The target is an SRPBCC family protein from Vibrionaceae.

Target sequence: MFEIEKIIKINAPKHRVFEALTSCREIPKYFPLKEVVSTWEVGSEVLYKGEVNGSPFTDHGTIETLEKPKFYSYRYWSDNHGTERTPENHLVISYSLSETPFGTELKLVQSNIRSEELYNLMETQVWDLLLGSLKRRFSR

Starting minibinder: QDPYDFTEEELEKKREKIESLMEYFKKQAKDSGNKGYFFARRFLIWMEILLEKELEQVREEEEEEEEEEEEEDDDDDD

Folding the sequences together gives this model.
């Protein structure tokens, strides 16, 4: 079982960063998605909708924790994971925000990763680009 | 320096790596029928889309800098 931790410093107030993570309008500005749909309530779904090579997709997450403006976590499963849809096979993703003198420190944790190959992809490639894109939303 | 402030060269290297990984996972999915490889491939296509946007932005910034340098080089007679 594998876990990823990434820490990034963002030059923006904590409430602005939290909004960027939990706003249907904001997320498509830095993630390559066409639409995000959610009521932003614990236990409800968050839908991440997009398109790959002209084919639409929808990923389904379930909001586990939402503590404005400091903590957001969700879990999700996709049939592309190569696993059965069971509670233990859901990936868990969390964002922790803390104030700094120059803005916000964001800590990303992705846990319950059972595939070493998925871990290596996410650890070495995916999160760096996603977090970089998020940070650049607040860059001059 | 912030490790998330990528240069054009760093973004180009990431693009090459992502394209290589896409071909690898595409072959694995075709050969094995493993659905997990389709998930990885979709993430990589996502990353390719994002990377193209980042490269366009960095290239535009470099183009603006080159125009400013050319204007400065045309100094005394202009």
């Amino acid at each position: 079982m594998f876990e990823i931790e990434k820490i990034i410093k963002i030059n923006a107030p904590k409430h602005r960063v939290f909004e960027a993570l939990t706003s249907c309008r904001e997320i498509p500005k830095y993630f390559p998605l066409k639409e995000v749909v959610s009521t932003w309530e614990v236990g409800s779904e968050v839908l991440y909708k997009g398109e790959v090579n002209g084919s639409p997709f929808t990923d389904h997450g379930t909001i586990e924790t939402l503590e404005k403006p400091k903590f957001y976590s969700y879990r999700y499963w996709s049939d592309n994971h190569g696993t059965e849809r069971t509670p233990e096979n859901h990936l868990v993703i969390s964002y922790s925000l803390s104030e700094t003198p120059f803005g916000t420190e964001l800590k990303l944790v992705q846990s319950n990763i059972r595939s070493e190959e998925l871990y290596n992809l996410m650890e070495t490639q995916v999160w760096d680009l996603l977090l970089g894109s998020l940070k650049r939303r607040f860059s001059r | 320096q912030d490790p998330y402030d990528f240069t054009e060269e760093e973004l180009e290297k990431k693009r090459e790596k992502i394209e290589s990984l896409m071909e690898y996972f595409k072959k694995q999915a075709k050969d094995s029928g493993n659905k997990g490889y389709f998930f990885a491939r979709r993430f990589l296509i996502w990353m390719e889309i994002l990377l193209e946007k980042e490269l366009e932005q960095v290239r535009e910034e470099e183009e603006e800098e080159e125009e400013e340098e050319e204007e400065e080089d045309d100094d005394d007679d202009d």

The structures here are computed, and every effect on binding is a prediction drawn from them, not a measurement.

## Round 1

Problem: The binder takes Y4K, Y37E and I49M. Its loop residue Tyr4 rests against the target's Ile8, Asp128, Leu131 and Gly132. On binder helix 2, Tyr37 hydrogen-bonds to target Glu117 and Ile49 meets target Pro32. Where is this variant predicted to stand against the starting design?

Solution: Behind it, with no reliable placement on the target. Glu37 might repel Glu117, but no single mutation can be blamed.

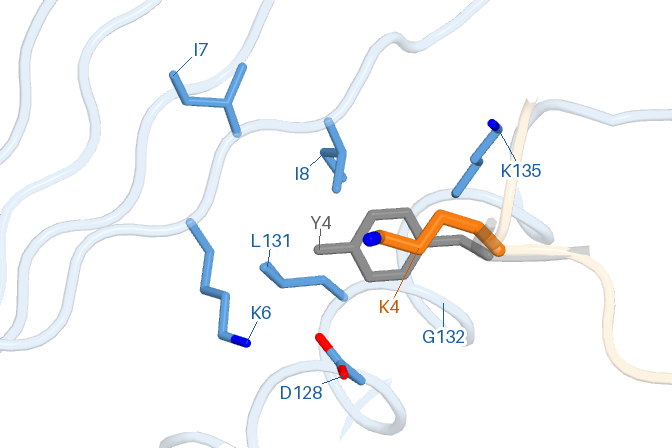
Y4K beside target Ile8, Asp128, Leu131 and Gly132, with the old side chain gray, the new one orange and target residues blue. Throughout, dashed lines are the polar contacts of just the one model drawn; the description keeps to bonds found in a majority of the models.

## Round 2

Problem: Y4H alone replaces the same tyrosine, which also hydrogen-bonds to the backbone of target Arg136. Is this a stronger predicted binder than the starting design?

Solution: No, about equivalent, so Tyr4 stays. His4 only grazes target Ile7 and Ile8, suggesting that the tyrosine's contacts are not essential.

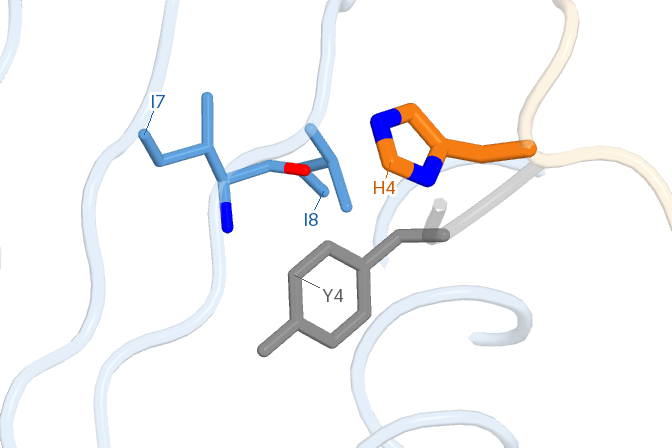
Y4H near target Ile7 and Ile8, with the old binder laid onto the new pose.

## Round 3

Problem: M47I alters a helix 2 residue lying against target Val126, Leu129 and Leu130. Does the variant lose predicted affinity?

Solution: No, it gains a great deal, and M47I is kept. Ile47 meets the same residues, while binder Trp46 now reaches target Val52 and Leu130. The stiffer, branched side chain may fit this hydrophobic patch more snugly.

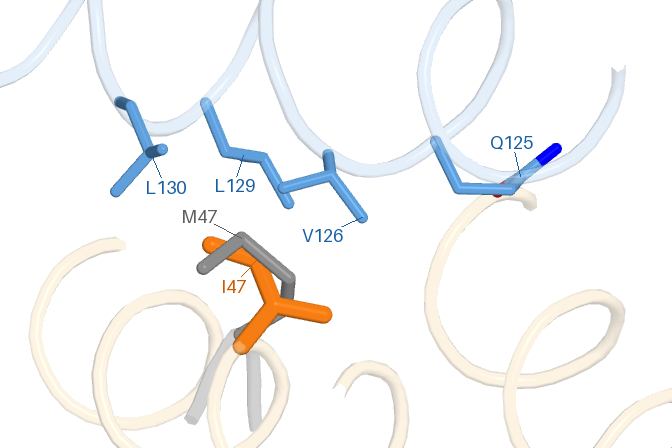
M47I against target Val126, Leu129 and Leu130.

## Round 4

Problem: F39E removes a helix 2 ring that touches target Asn80 and His81. Is it predicted to out-bind the best design so far?

Solution: No, it roughly ties and is dropped. Glu39 hydrogen-bonds to His81, which may offset the lost ring at this polar loop.

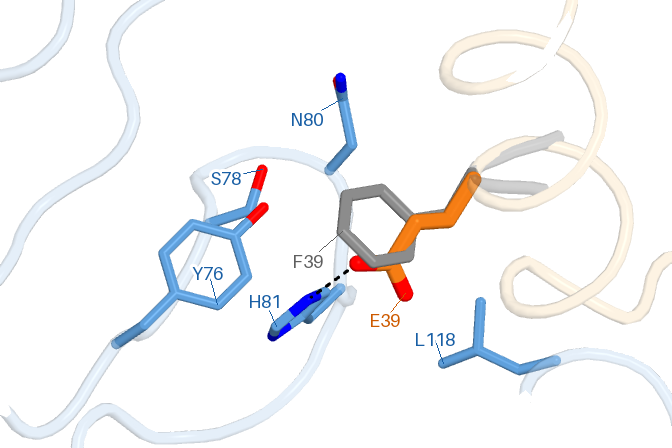
F39E beside target Asn80 and His81.

## Round 5

Problem: K17R changes a helix 1 lysine that just brushes target Gln125. How does its predicted binding compare with the best design so far?

Solution: About level, so Lys17 stays. Arg17 keeps the charge and the faint contact, probably leaving little to tell them apart.

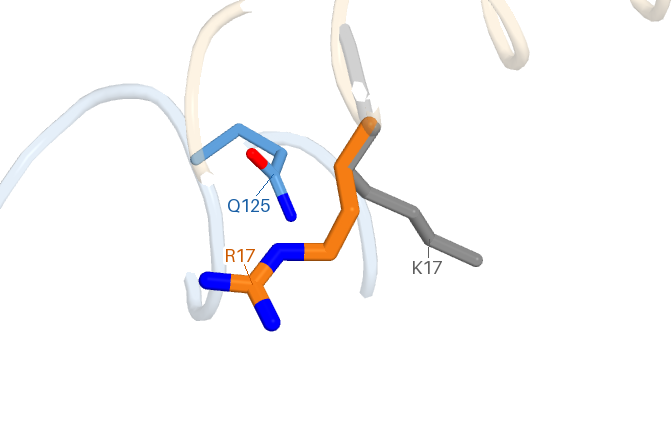
K17R near target Gln125.

## Round 6

Problem: K35F, A40V and I49N all fall in helix 2. Lys35 skims target Asn80 and Gly82, Ala40 skims target Leu121, and Ile49 is the residue seen earlier against target Pro32. Is the variant a stronger predicted binder?

Solution: No, far weaker, and it is discarded. It has no trustworthy docked structure, so contacts cannot explain the drop.

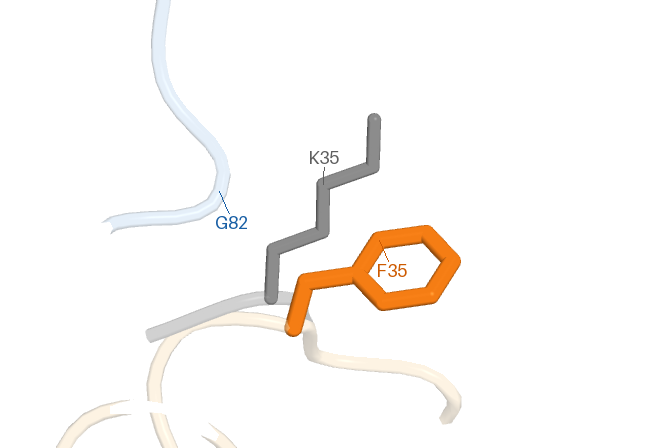
K35F near target Gly82.

## Round 7

Problem: I18V and F25D alter helix 1, where Ile18 meets target Gln125 and Phe25 meets target Glu117. Is predicted affinity lost?

Solution: Yes, a great deal, and neither is kept. Val18 hardly reaches Gln125, and Asp25 holds no lasting contact. An acid near Glu117 may be repelled, though the shorter valine could also contribute.

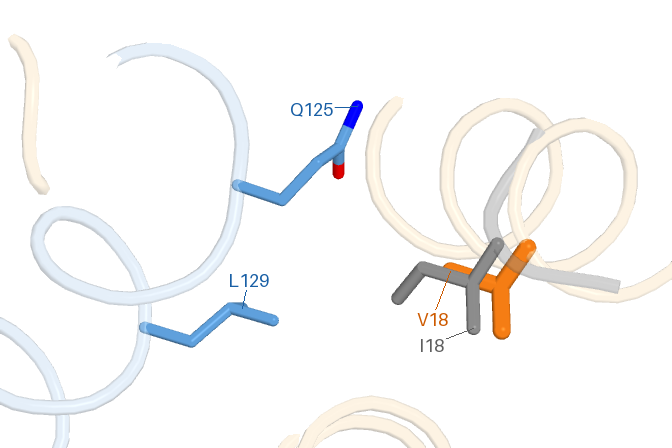
I18V near target Gln125 and Leu129.

## Round 8

Problem: F39E returns, paired with R42Y in helix 2. Phe39 touches target Asn80 and His81. Arg42 lies against target Val52 and Phe57 and forms a salt bridge with Asp59. Is the pair expected to out-bind the best design so far?

Solution: No, it falls short and is dropped. Glu39 again bonds to His81. Tyr42 touches Val52, Phe57 and Asn80 but cannot form the salt bridge. Since F39E alone changed little, R42Y is the likelier cause.

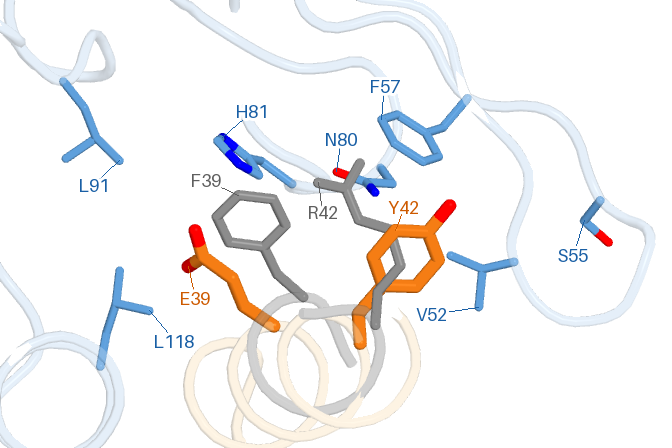
R42Y and F39E among target Val52, Phe57, Asn80 and His81.

## Round 9

Problem: R42Y now comes alone, replacing the arginine paired with target Asp59. Where does it stand in predicted binding?

Solution: Behind the best design so far, so Arg42 stays. Tyr42 meets target Val52 and Asn80, but the Phe57 contact and the salt bridge are gone. In this design, the ring apparently cannot make up for them.

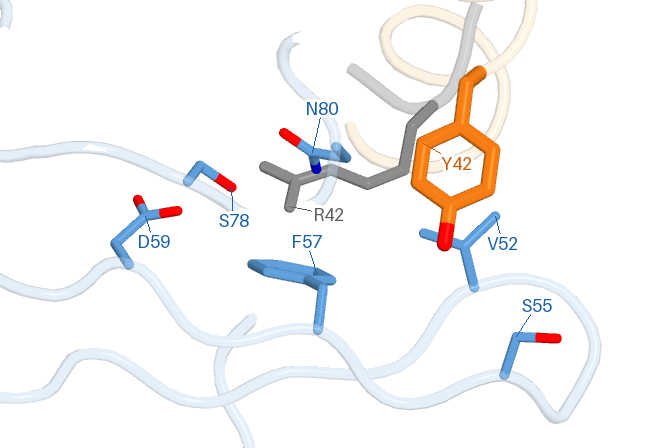
R42Y near target Val52, Phe57, Asp59 and Asn80.

## Round 10

Problem: F25Y adds a hydroxyl to the ring beside target Glu117. Q57E changes a helix 2 glutamine in faint contact with target Arg136. Is this a stronger predicted binder?

Solution: Yes, stronger, and both are kept. Tyr25 hydrogen-bonds to Glu117, although binder Tyr24 loses its own bond there, and Glu57 forms a salt bridge with Arg136. Each suits its charged partner, so either or both may account for the gain.

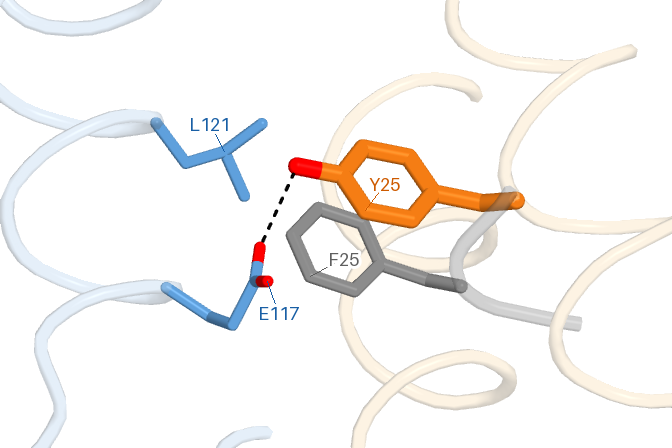
F25Y beside target Glu117 and Leu121.

## Round 11

Problem: L44I and E57W alter helix 2. Leu44 rests against target Leu121 and Gln125, and Glu57 pairs with target Arg136. Does the variant lose predicted affinity?

Solution: Yes, heavily, so neither stays. Ile44 makes no stable contact, and Trp57 touches Arg136 without an opposing charge. Lost packing and the lost salt bridge could both matter.

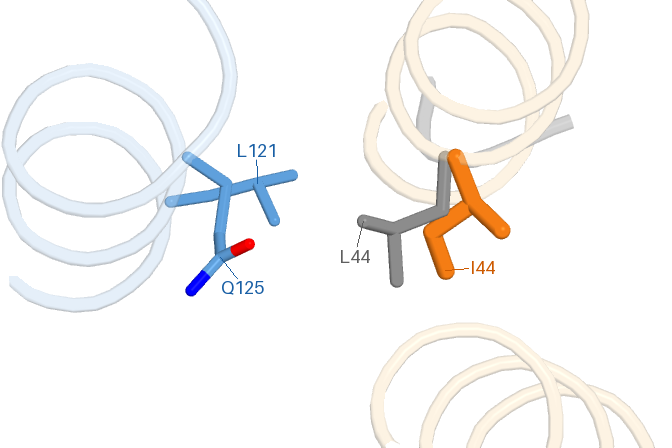
L44I near target Leu121 and Gln125.

## Round 12

Problem: The binder takes D2W, R42M and E61S. Its loop residue Asp2 pairs with target Lys135, and helix 2's Glu61 with target Arg136 and Arg140. Arg42 now touches target Val52 and hydrogen-bonds to Ser55 and Asn80. Is the variant predicted to out-bind the best design so far?

Solution: No, it falls far short and is discarded. Trp2 grazes target Lys9, Met42 keeps only Val52, and Ser61 has no regular partner. Losing these polar links together is a plausible cause.

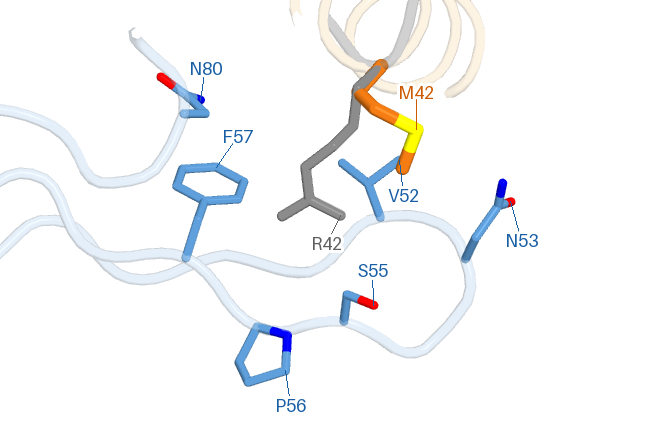
R42M near target Val52, Ser55 and Asn80.

## Round 13

Problem: F43W and L44P change neighbors in helix 2. Phe43 meets target Leu118, Leu121, Met122 and Val126, while Leu44 meets target Leu121 and Gln125. How does predicted binding compare with the best design so far?

Solution: It is far behind, and both are dropped. Trp43 keeps its partners except Leu118, but Pro44 loses its hold on the target. Proline may distort the helix, though the bulkier tryptophan cannot be ruled out.

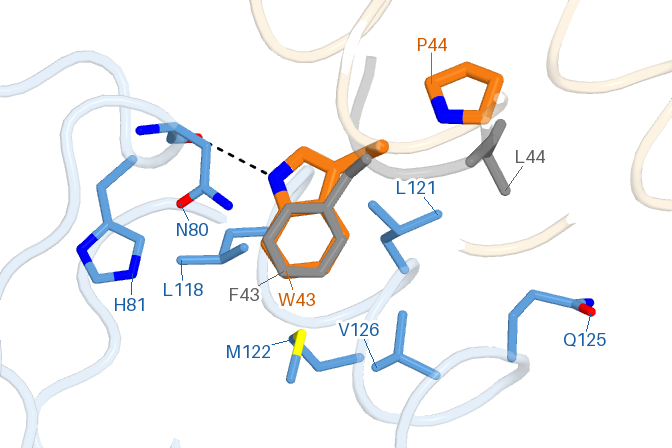
F43W and L44P beside target Leu118, Leu121, Met122, Gln125 and Val126.

## Round 14

Problem: R42Y, F43I and E54L come together in helix 2. Arg42 bonds to target Ser55 and Asn80, and Phe43 covers the patch around target Met122. Glu54 hydrogen-bonds to target Ser133 and pairs with Arg136. Is this a stronger predicted binder?

Solution: Yes, stronger, and all three are kept. Tyr42 meets target Val52 and Asn80, Ile43 only skims the old patch, and Leu54 rests against Ser133. Binder Phe6 and Ile49 also gain contacts, but these changes do not clearly explain the result. R42Y hurt on its own earlier, so its effect may depend on context, or the other mutations may outweigh it.

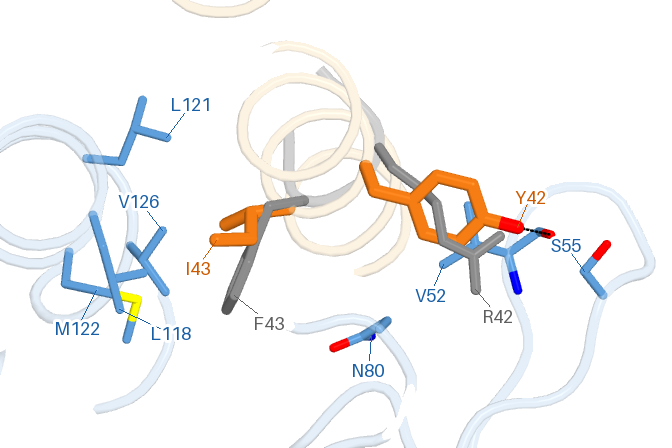
R42Y and F43I among target Val52, Asn80, Leu118, Leu121, Met122 and Val126.

## Round 15

Problem: I18L changes a helix 1 residue lightly touching target Gln125 and Leu129. W46I replaces a helix 2 tryptophan that meets target Pro32, Val52, Phe57 and Leu130 and hydrogen-bonds to Pro32's backbone. Is predicted affinity lost?

Solution: Yes, by a wide margin, and neither is kept. Leu18 has no consistent contact, and Ile46 merely brushes target Phe31 and Phe57. Losing the large ring and its hydrogen bond is the likelier cause, though it is not tested alone.

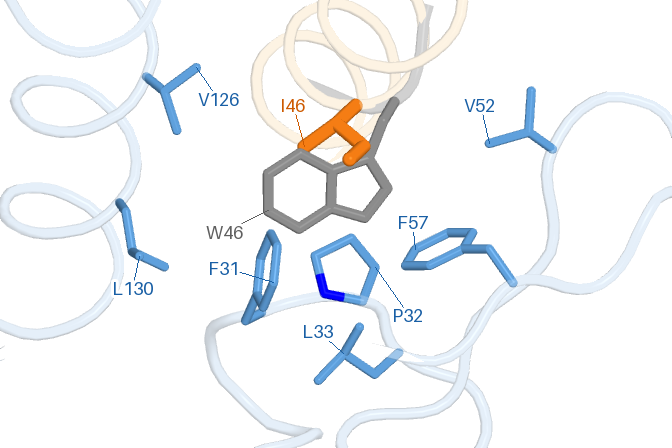
W46I among target Phe31, Pro32, Val52, Phe57 and Leu130.

## Round 16

Problem: I45E puts an acid where helix 2 touches target Val52. Is it expected to out-bind the best design so far?

Solution: No, it roughly ties, so Ile45 stays. Glu45 hydrogen-bonds to target Asn53, apparently an even trade for the hydrophobic contact.

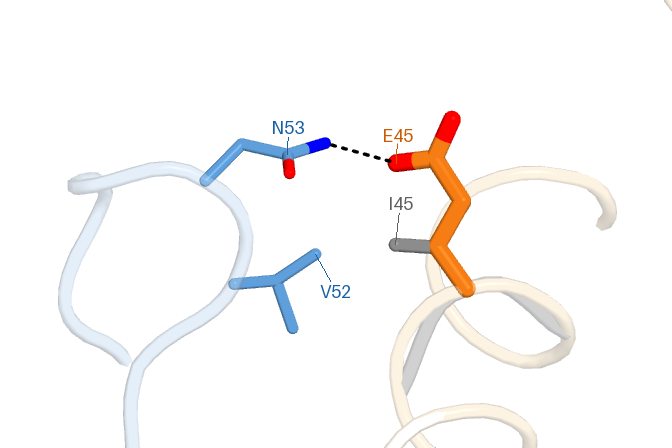
I45E beside target Val52 and Asn53.

## What the predictions favor

The best design overall comes from round 14 and carries F25Y, R42Y, F43I, M47I, E54L and Q57E. It is predicted to bind far better than the start, with a confidently modelled interface.

Final sequence: QDPYDFTEEELEKKREKIESLMEYYKKQAKDSGNKGYFFARYILIWIEILLEKLLEEVREEEEEEEEEEEEEDDDDDD

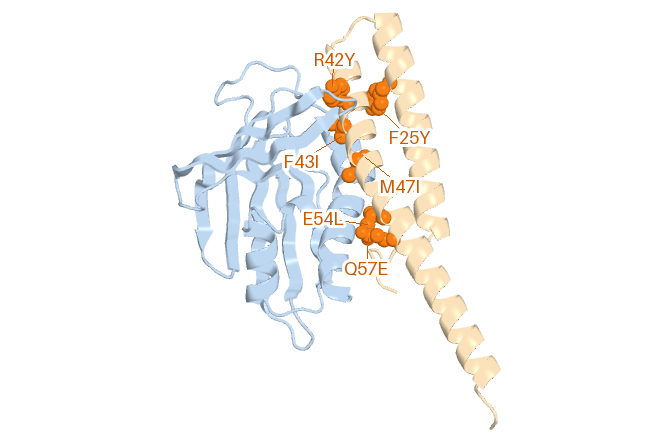
The final complex, with the target pale blue, the binder pale orange and side chains that differ from the start as orange spheres.

The predictions favor a hydrophobic face on binder helix 2. The clearest evidence is for isoleucine over methionine at 47, against target Val126, Leu129 and Leu130. Binder Leu50 and Leu51 extend that face. Large, hydrogen-bonding Trp46 and the leucine at 44 also look worth keeping, though both were changed only alongside other mutations.

Around this core, the models favor a tyrosine at binder position 25 near target Glu117 and Leu121, and acids at binder positions 2, 57 and 61 facing target Lys135 and Arg136. Binder positions 39 and 45 tolerate either their hydrophobic residue or a hydrogen-bonding glutamate. Tyr42 is supported only in company with Ile43 and Leu54.

The predictions argue against acids facing target Glu117, proline within binder helix 2, a smaller side chain at 46, and removing several salt bridges at once, although each warning rests on combined mutations.